# A helical minibinder on the surface of YbeY

The binder covered a patch of the clostridial endoribonuclease YbeY where a β-sheet meets a helix, a largely hydrophobic surface bordered by loops carrying acidic side chains. All structures and binding outcomes described here were computed, and none was measured.

Target sequence: MLKVFVSADNVSVTRRYRKAAVRAAKAAAKAEGKKGRLKVNVLFTEGDSIRSLNRRFRGRDEETDVLSFPSEEKHFLGDIALSLPRAQRQAAEYCHTTEREIAFLVAHSMLHLFGYDHETERDEEKMRERQREILDKAGYRR

Starting binder, 87 residues: SAAAEAEERLERVIDEYAAKAKKKKDPKEFADSFALVAIMIRMEYTELLREGDVSKKALRKIYKKARRRILEYAEEVSGGPAEFWEL

In silico complex, binder last:
């Protein structure tokens, strides 16, 4: 059973946004057959803070939409940092709800925490398939 | 020593955050910022593990001390335990 912690840094997170993150994370864990007591943290933040994390731990001084940080601890998958303003802009650009964009970004990050990679075309295809399944199960279609 | 240096690195992250937080008078902004610092501390701990200069056992003790210090600050500001710190 996955416990999802949701926190915020300089952003307001509505109940709908929190729900989207929790549903996507739980759907991802279920889709991957993860059992036992697992935990994940989802931090909603803004462009300056996520840029700072990206610079400090990835060597990239630039804004991004989401970062995932795997944990070395047995029952803690890791941290997902998500830029709410960037997700809002992307949702508008892609003509879907912010909730759906949040769910997409969280599902993507969960797959990375589970060890999916997209260095090859095959890995990318597998990852896209799993993300579609997760979004369907979480109730966030197109 | 290597262990002392590792502890100093984690304390430096906390001290950098504390200096910035003192300029914020809103308790909510201060409490929200602890989630960011927790990520930074976990990532610094992961880097220290990968470097291999300090045993995993010693590093875990140092990390738990840093985590407790952050939790104490967060609880003082919020008036209760922060659920995301159960780890």
């Amino acid at each position: 059973m996955l416990k999802v912690f949701v926190s915020a840094d300089n952003v307001s997170v509505t109940r709908r946004y929190r729900k989207a993150a929790v549903r996507a994370a739980k759907a991802a864990a279920k889709a991957e057959g993860k059992k036992g007591r697992l935990k994940v943290n989802v931090l909603f933040t803004e462009g300056d803070s996520i840029r700072s994390l990206n610079r400090r731990f990835r060597g990239r001084d630039e804004e991004t939409d989401v970062l995932s940080f795997p944990s070395e601890e047995k029952h803690f998958l890791g941290d997902i940092a998500l830029s709410l303003p960037r997700a809002q802009r992307q949702a508008a650009e892609y003509c879907h709800t912010t909730e759906r964009e949040i769910a997409f970004l969280v599902a993507h990050s969960m797959l990375h925490l589970f060890g999916y990679d997209h260095e090859t075309e095959r890995d990318e295809e597998k990852m896209r398939e799993r993300q579609r399944e997760i979004l369907d199960k979480a109730g966030y279609r197109r | 020593s290597a262990a002392a240096e590792a502890e100093e690195r984690l304390e430096r992250v906390i001290d950098e955050y504390a200096a910035k937080a003192k300029k914020k008078k809103d308790p909510k902004e201060f409490a929200d910022s602890f989630a960011l610092v927790a990520i930074m501390i976990r990532m610094e701990y992961t880097e220290l593990l990968r470097e291999g200069d300090v045993s995993k056992k010693a590093l875990r003790k140092i990390y738990k001390k840093a985590r407790r210090r952050i939790l104490e600050y967060a609880e003082e500001v919020s008036g209760g335990p922060a659920e995301f710190w159960e780890l």

The binder's second helix lay across the target's sheet residues L43, F69 and D79 and its helical residues L53, R56 and F57. The second and third binder helices both reached the target loop bearing E72 and E73, while the binder's C-terminal tail rested near target F5. Each variant was made from the best design so far, the baseline, and compared with it.

## The second helix and the center of the site

The first variant was K20->I + D32->N + E47->L. On the second helix, D32 lay against target A8, whereas neither E47 nor the first helix's K20 had a lasting partner. The combination was predicted to be neutral and was not kept. L47 reached target F57 and N32 only grazed target A8, so a small gain may have offset a small loss.

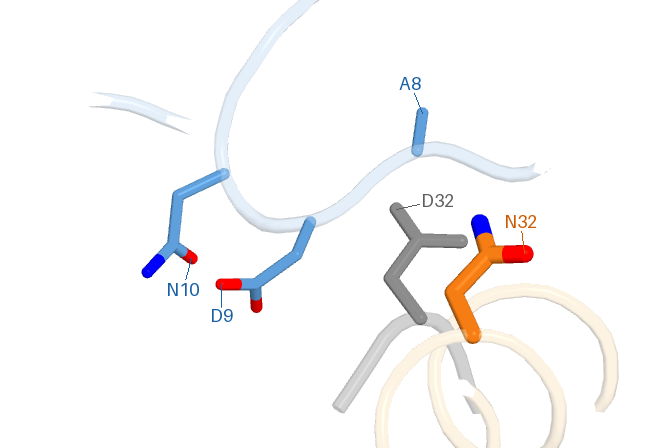
Binder D32->N beside target A8, D9 and N10, with the old side chain gray, the new one orange and target residues blue. Dashes in these pictures mark polar contacts in a single prediction; the text follows the consensus of the predictions, so the two can differ.

In M43->R + L49->M + F84->L, the old M43 had rested on target F57 and F69, L49 on target E72, and the tail's F84 lightly on target F5. Predicted binding was about the same. R43 kept both aromatic contacts, presumably through its aliphatic stem, and hydrogen-bonded to the backbone of target P70. However, M49 held target E72 more loosely, L84 had no regular partner, and binder L87 left target K39.

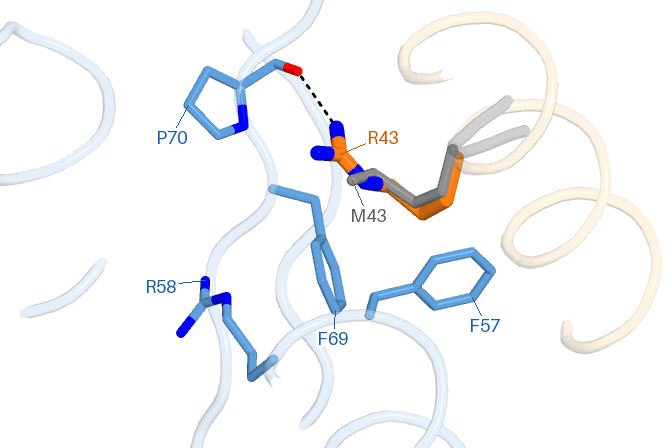
Binder M43->R with target F57, R58, F69 and P70.

Y17->F + D32->N + M43->V changed a first-helix tyrosine that had no persistent contact, the aspartate on target A8, and the methionine on target F57 and F69. This variant was expected to be a stronger binder and became the baseline. V43 still met both rings, N32 brushed target A8, D9 and N10, and binder R50 gained a salt bridge to target E72. Valine may serve the same patch with less flexibility to lose, but no substitution was tested alone, so none can take the credit.

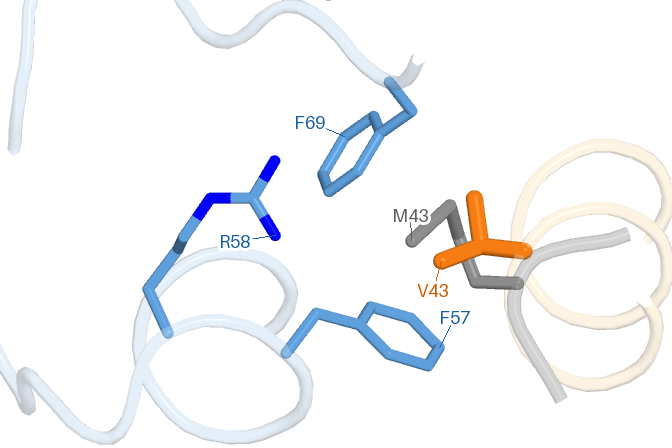
Binder M43->V with target F57, R58 and F69.

Farther along the second helix, T46->L replaced a threonine that skimmed target P70, S71 and E72. Predicted binding was weaker, and threonine stayed. Leucine made only glancing contact with target P70 and E72, while binder Y45 lost its hydrogen bond to target E73 and binder R50 its bridge to target E72. New contacts from binder L36 to target L43 and binder K56 to target E72 evidently did not compensate. A bulkier nonpolar group probably disturbed the polar network around this loop.

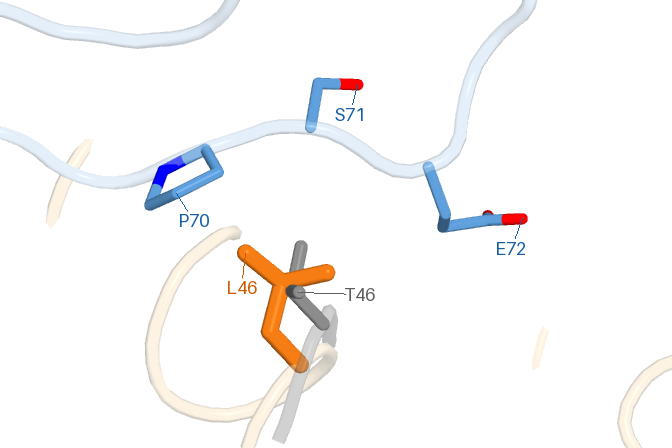
Binder T46->L beside target P70, S71 and E72.

T46->N put an amide in place of the same lightly engaged threonine. It was predicted to be neutral, leaving the baseline as it was. Asparagine settled against target S71 and hydrogen-bonded to the backbone of target E72. Since it is close to leucine in shape, polarity seems to matter beside this loop.

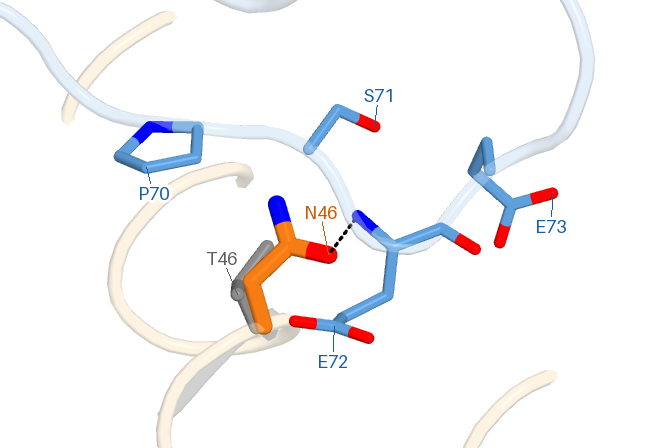
Binder T46->N beside target P70, S71, E72 and E73.

I39->V removed one carbon from a mid-helix side chain sitting on target L43 and D79. The substitution was predicted to be beneficial and was carried forward. Valine kept both partners, and binder M40 eased away from target F57. A smaller branched residue may seat the helix more comfortably on the sheet, though the contacts alone did not explain the gain.

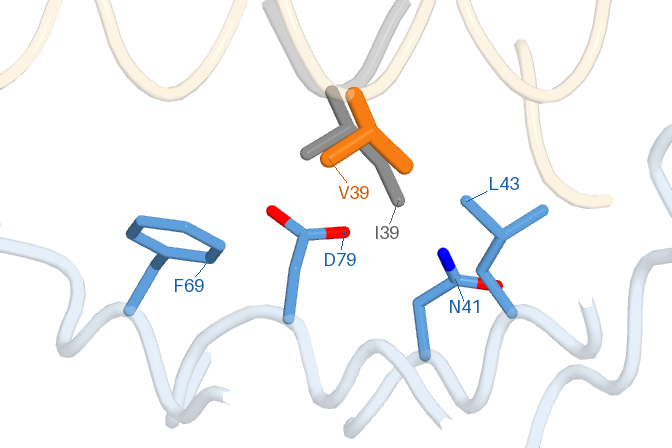
Binder I39->V with target N41, L43, F69 and D79.

E44->I replaced a glutamate that formed a salt bridge with target R56 and leaned on target F57. The change was expected neither to help nor to hurt. Isoleucine kept the ring contact and binder M40 closed in on target L53 and F57, but the bridge was gone and binder L87 lost target F5, K39 and F76. The gains and losses plausibly canceled.

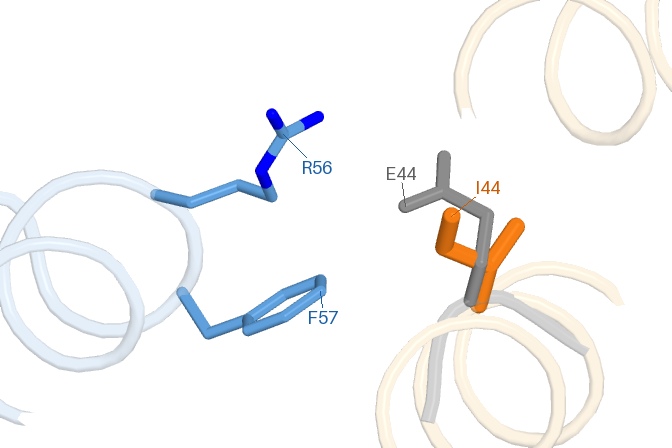
Binder E44->I with target R56 and F57.

## The tail and the flanking helices

In the tail, E83->S shortened a residue lying against target F5. Predicted binding hardly moved. Serine had no consistent partner, while binder L49 gained contact with target E72, suggesting that this particular tail contact was dispensable.

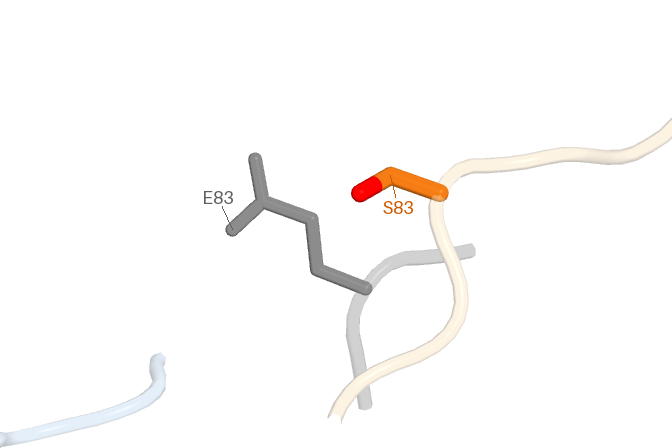
Binder E83->S, with the old binder laid onto the new pose and no target residue close enough to be drawn.

R9->L altered a first-helix arginine that had no stable contact with the target. This was predicted to be neutral. Leucine just reached target R56, and binder E16 lost its salt bridge to that arginine, so any benefit of removing a nearby positive charge may have been offset.

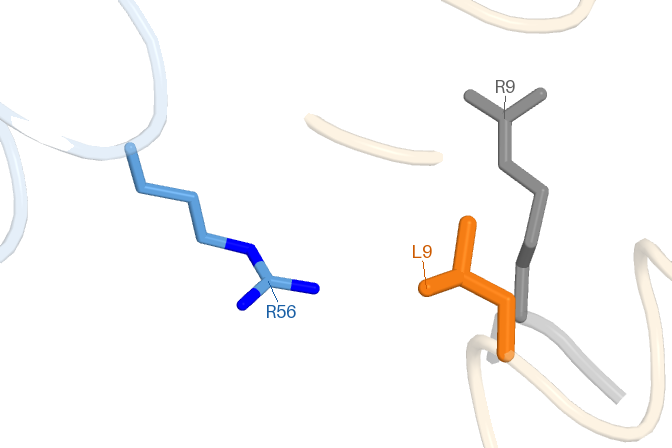
Binder R9->L near target R56.

On the third helix, R60->K exchanged the arginine that formed a salt bridge with target E73. The variant was expected to bind about as well as the baseline. Lysine preserved the bridge, which probably explains the tolerance, although binder F84 came away from target S7.

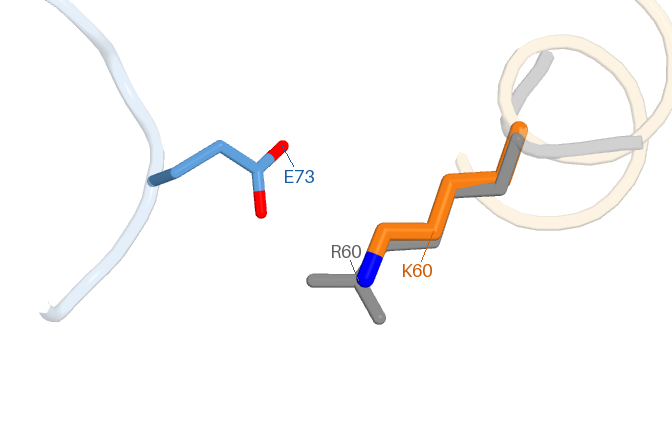
Binder R60->K with target E73.

K20->I + K24->R + T46->S involved a lysine with no regular partner, a loop lysine at the edge of target N10, and the threonine now resting on target S71 and E72. Together they were predicted to be neutral. R24 formed salt bridges with target D9 and E46, lay against target N10 and hydrogen-bonded to target S49. I20 remained unengaged and S46 held its loop only loosely. Exposed polar contacts must compete with water, which may be why such a rich network brought no net advantage.

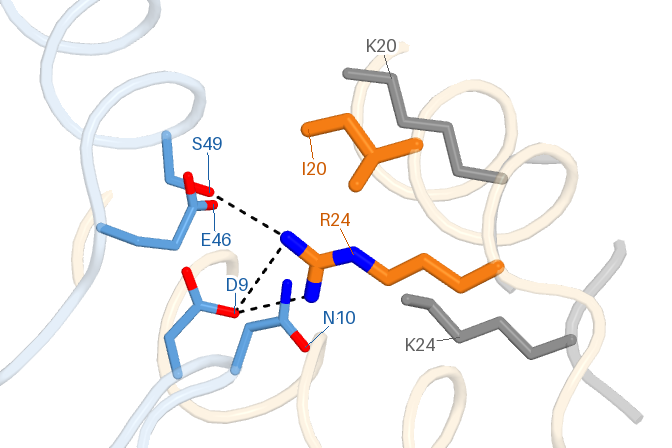
Binder K24->R and K20->I with target D9, N10, E46 and S49.

R60->E reversed the charge of the arginine paired with target E73. The substitution was predicted to be strongly deleterious and was discarded. The glutamate sat near target E72, and the binder shifted on the surface. Binder Y45 lost its hydrogen bond to target E73, binder T46 left target S71, and binder L36 left target S49. Repulsion from the acidic loop was the likely cause.

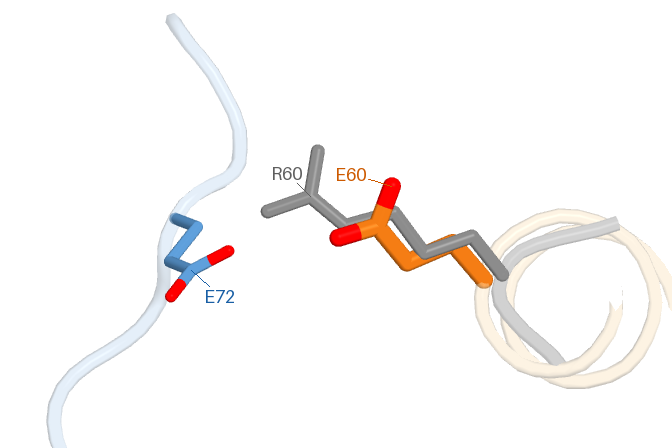
Binder R60->E near target E72, with the old binder laid onto the new pose.

## The face against the target's helix

M40->A cut back a second-helix methionine that was only loosely touching target L53, R56 and F57. Predicted binding was stronger, and this became the baseline. Alanine fitted against target F57, and binder F17 now lay on target S52, L53 and R56. The long methionine had probably occupied space that the first helix's phenylalanine could use to better effect.

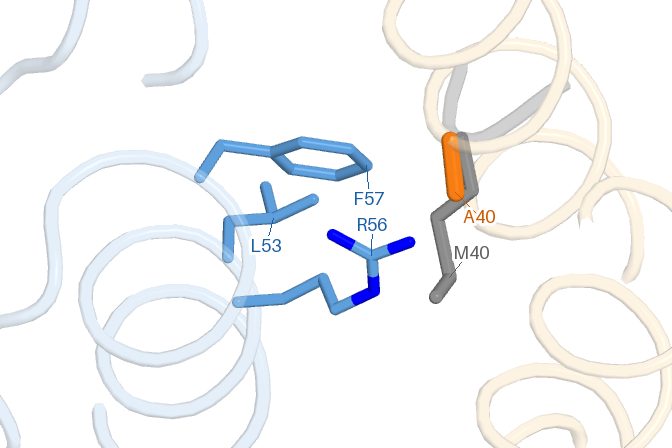
Binder M40->A with target L53, R56 and F57.

Next came K20->I + T46->S + L71->E. In this baseline K20 formed a salt bridge with target D48 and a hydrogen bond with target S52, T46 rested on target S71 and E72, and the third helix's L71 had no lasting target contact. Predicted binding was essentially unchanged. I20 merely brushed target S49 and S52, S46 sat lightly on its loop, and E71 found no partner. The lost contacts apparently contributed little overall.

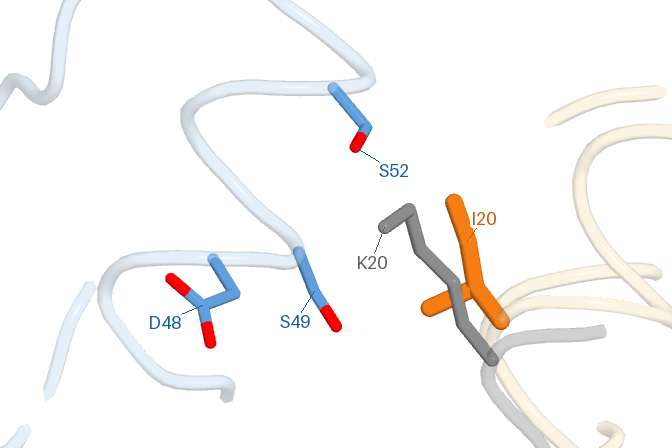
Binder K20->I with target D48, S49 and S52.

## The sheet edge and the polar rim

K24->R + A35->P + K56->R changed residues that made only slight contact: K24 with target N10, A35 with target S7, A8 and L43, and the third helix's K56 with target E73. The set was predicted to be neutral. P35 pressed more closely on target S7 and A8, and the binder's new R56 bridged to target E73 and hydrogen-bonded to the backbone of target E72. Binder K20 lost its hold on target S52, perhaps offsetting these gains.

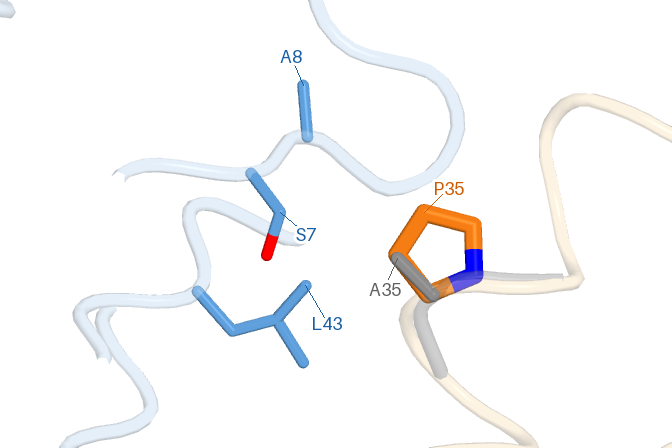
Binder A35->P with target S7, A8 and L43.

K20->I alone removed the lysine linked to target D48 and S52. It was expected to make little difference to binding. Isoleucine only skimmed target S49 and S52, which suggested that the lysine's polar bonds were worth little more than the water interactions they replaced.

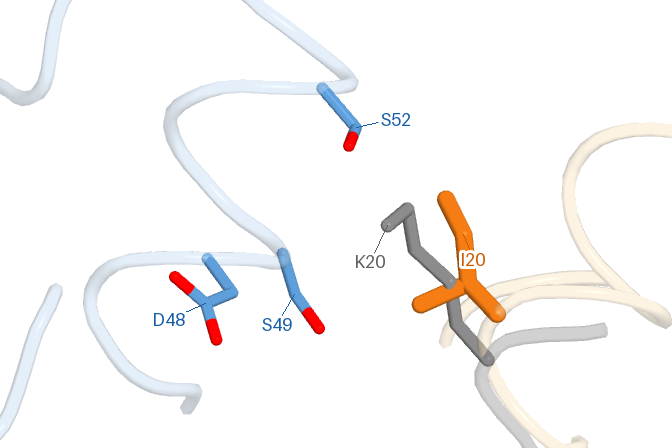
Binder K20->I beside target D48, S49 and S52.

R60->M put an uncharged chain in place of the arginine bridging to target E73. Predicted binding stayed level with the baseline. Methionine made faint contact with that glutamate, and binder K56 took over the salt bridge. With this neighbor available, losing the positive charge seemed tolerable in a way that reversing it was not.

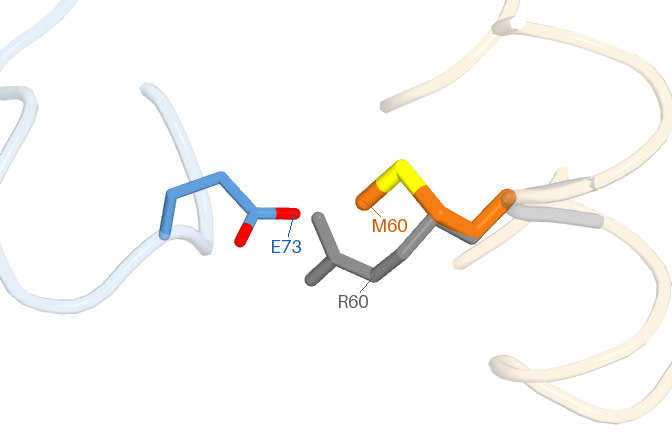
Binder R60->M with target E73.

A35->P + R60->K + E86->D altered the alanine near target S7, A8 and L43, the arginine paired with target E73, and a tail glutamate grazing target F5. The combination was predicted to be neutral. P35 rested on target A8, binder K60 and K56 both paired with target E73, and D86 stayed marginal. Binder S33 gained a hydrogen bond to target N10 while binder K20 lost its bridge to target D48, possibly an even trade.

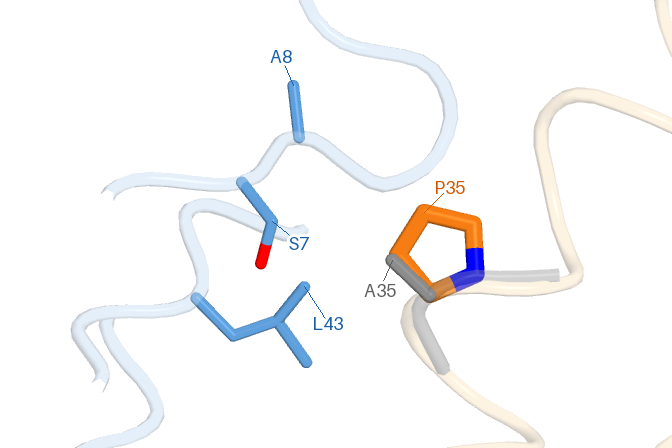
Binder A35->P near target S7, A8 and L43.

A35->P by itself replaced the second-helix alanine lightly touching target S7, A8 and L43. The variant was expected to be neither a stronger nor a weaker binder. Proline lay against target A8, and binder K20 lost contact with target S52. Closer packing may have been balanced by proline's constraint on the helix, as every variant containing it gave up some K20 contact.

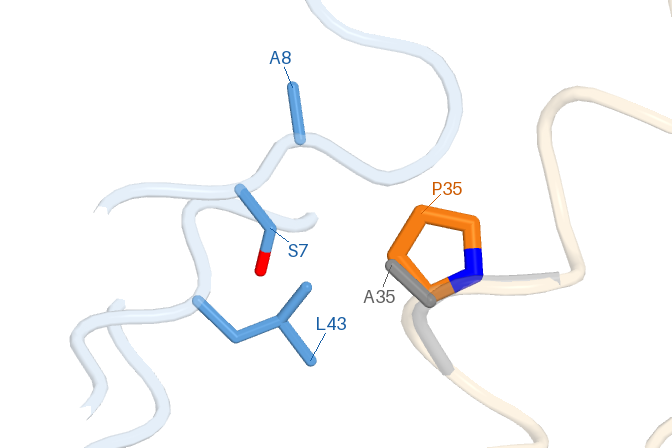
Binder A35->P beside target S7, A8 and L43.

## The whole interface

The best design carried Y17->F + D32->N + I39->V + M40->A + M43->V. Its predicted binding was far stronger than that of the starting design, and its interface was modeled with confidence.

Final binder: SAAAEAEERLERVIDEFAAKAKKKKDPKEFANSFALVAVAIRVEYTELLREGDVSKKALRKIYKKARRRILEYAEEVSGGPAEFWEL

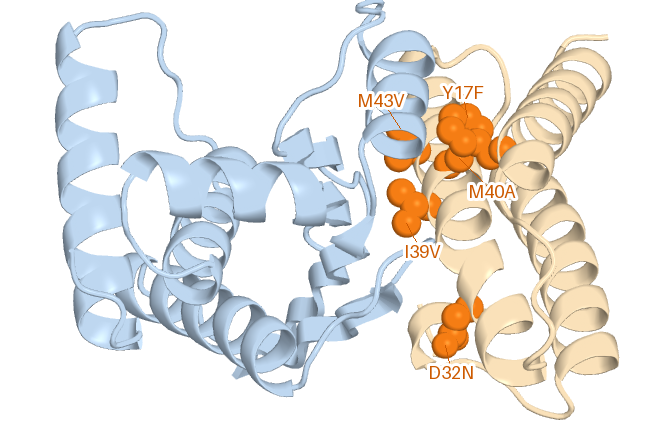
The whole final complex, with the target pale blue, the binder pale orange and side chains that differ from the start shown as orange spheres.

The predictions favored compact hydrophobic side chains in the middle of the binder's second helix: V39 on target L43 and D79, A40 on target F57, and V43 on target F57 and F69. Larger nonpolar residues, binder F17 and L36, covered the target helix around L53. The preference for smaller residues was shown individually at binder positions 39 and 40, whereas F17, N32 and V43 were favored only as a group.

Around that core, the favored design met the target's charges with polar partners. Binder R42 paired with target D79, binder E44 with target R56, binder R50 with target E72, and binder Y45 and R60 with target E73. The tail covered target F5 and F76, chiefly through L87. Binder position 46 suited a small polar residue, and position 60 accepted arginine, lysine or methionine.

Extra polar contacts at the rim generally brought no predicted gain. What the predictions disfavored was a long methionine at binder position 40, a bulky nonpolar leucine at 46 and, above all, a negative charge at 60 facing the target's acidic loop.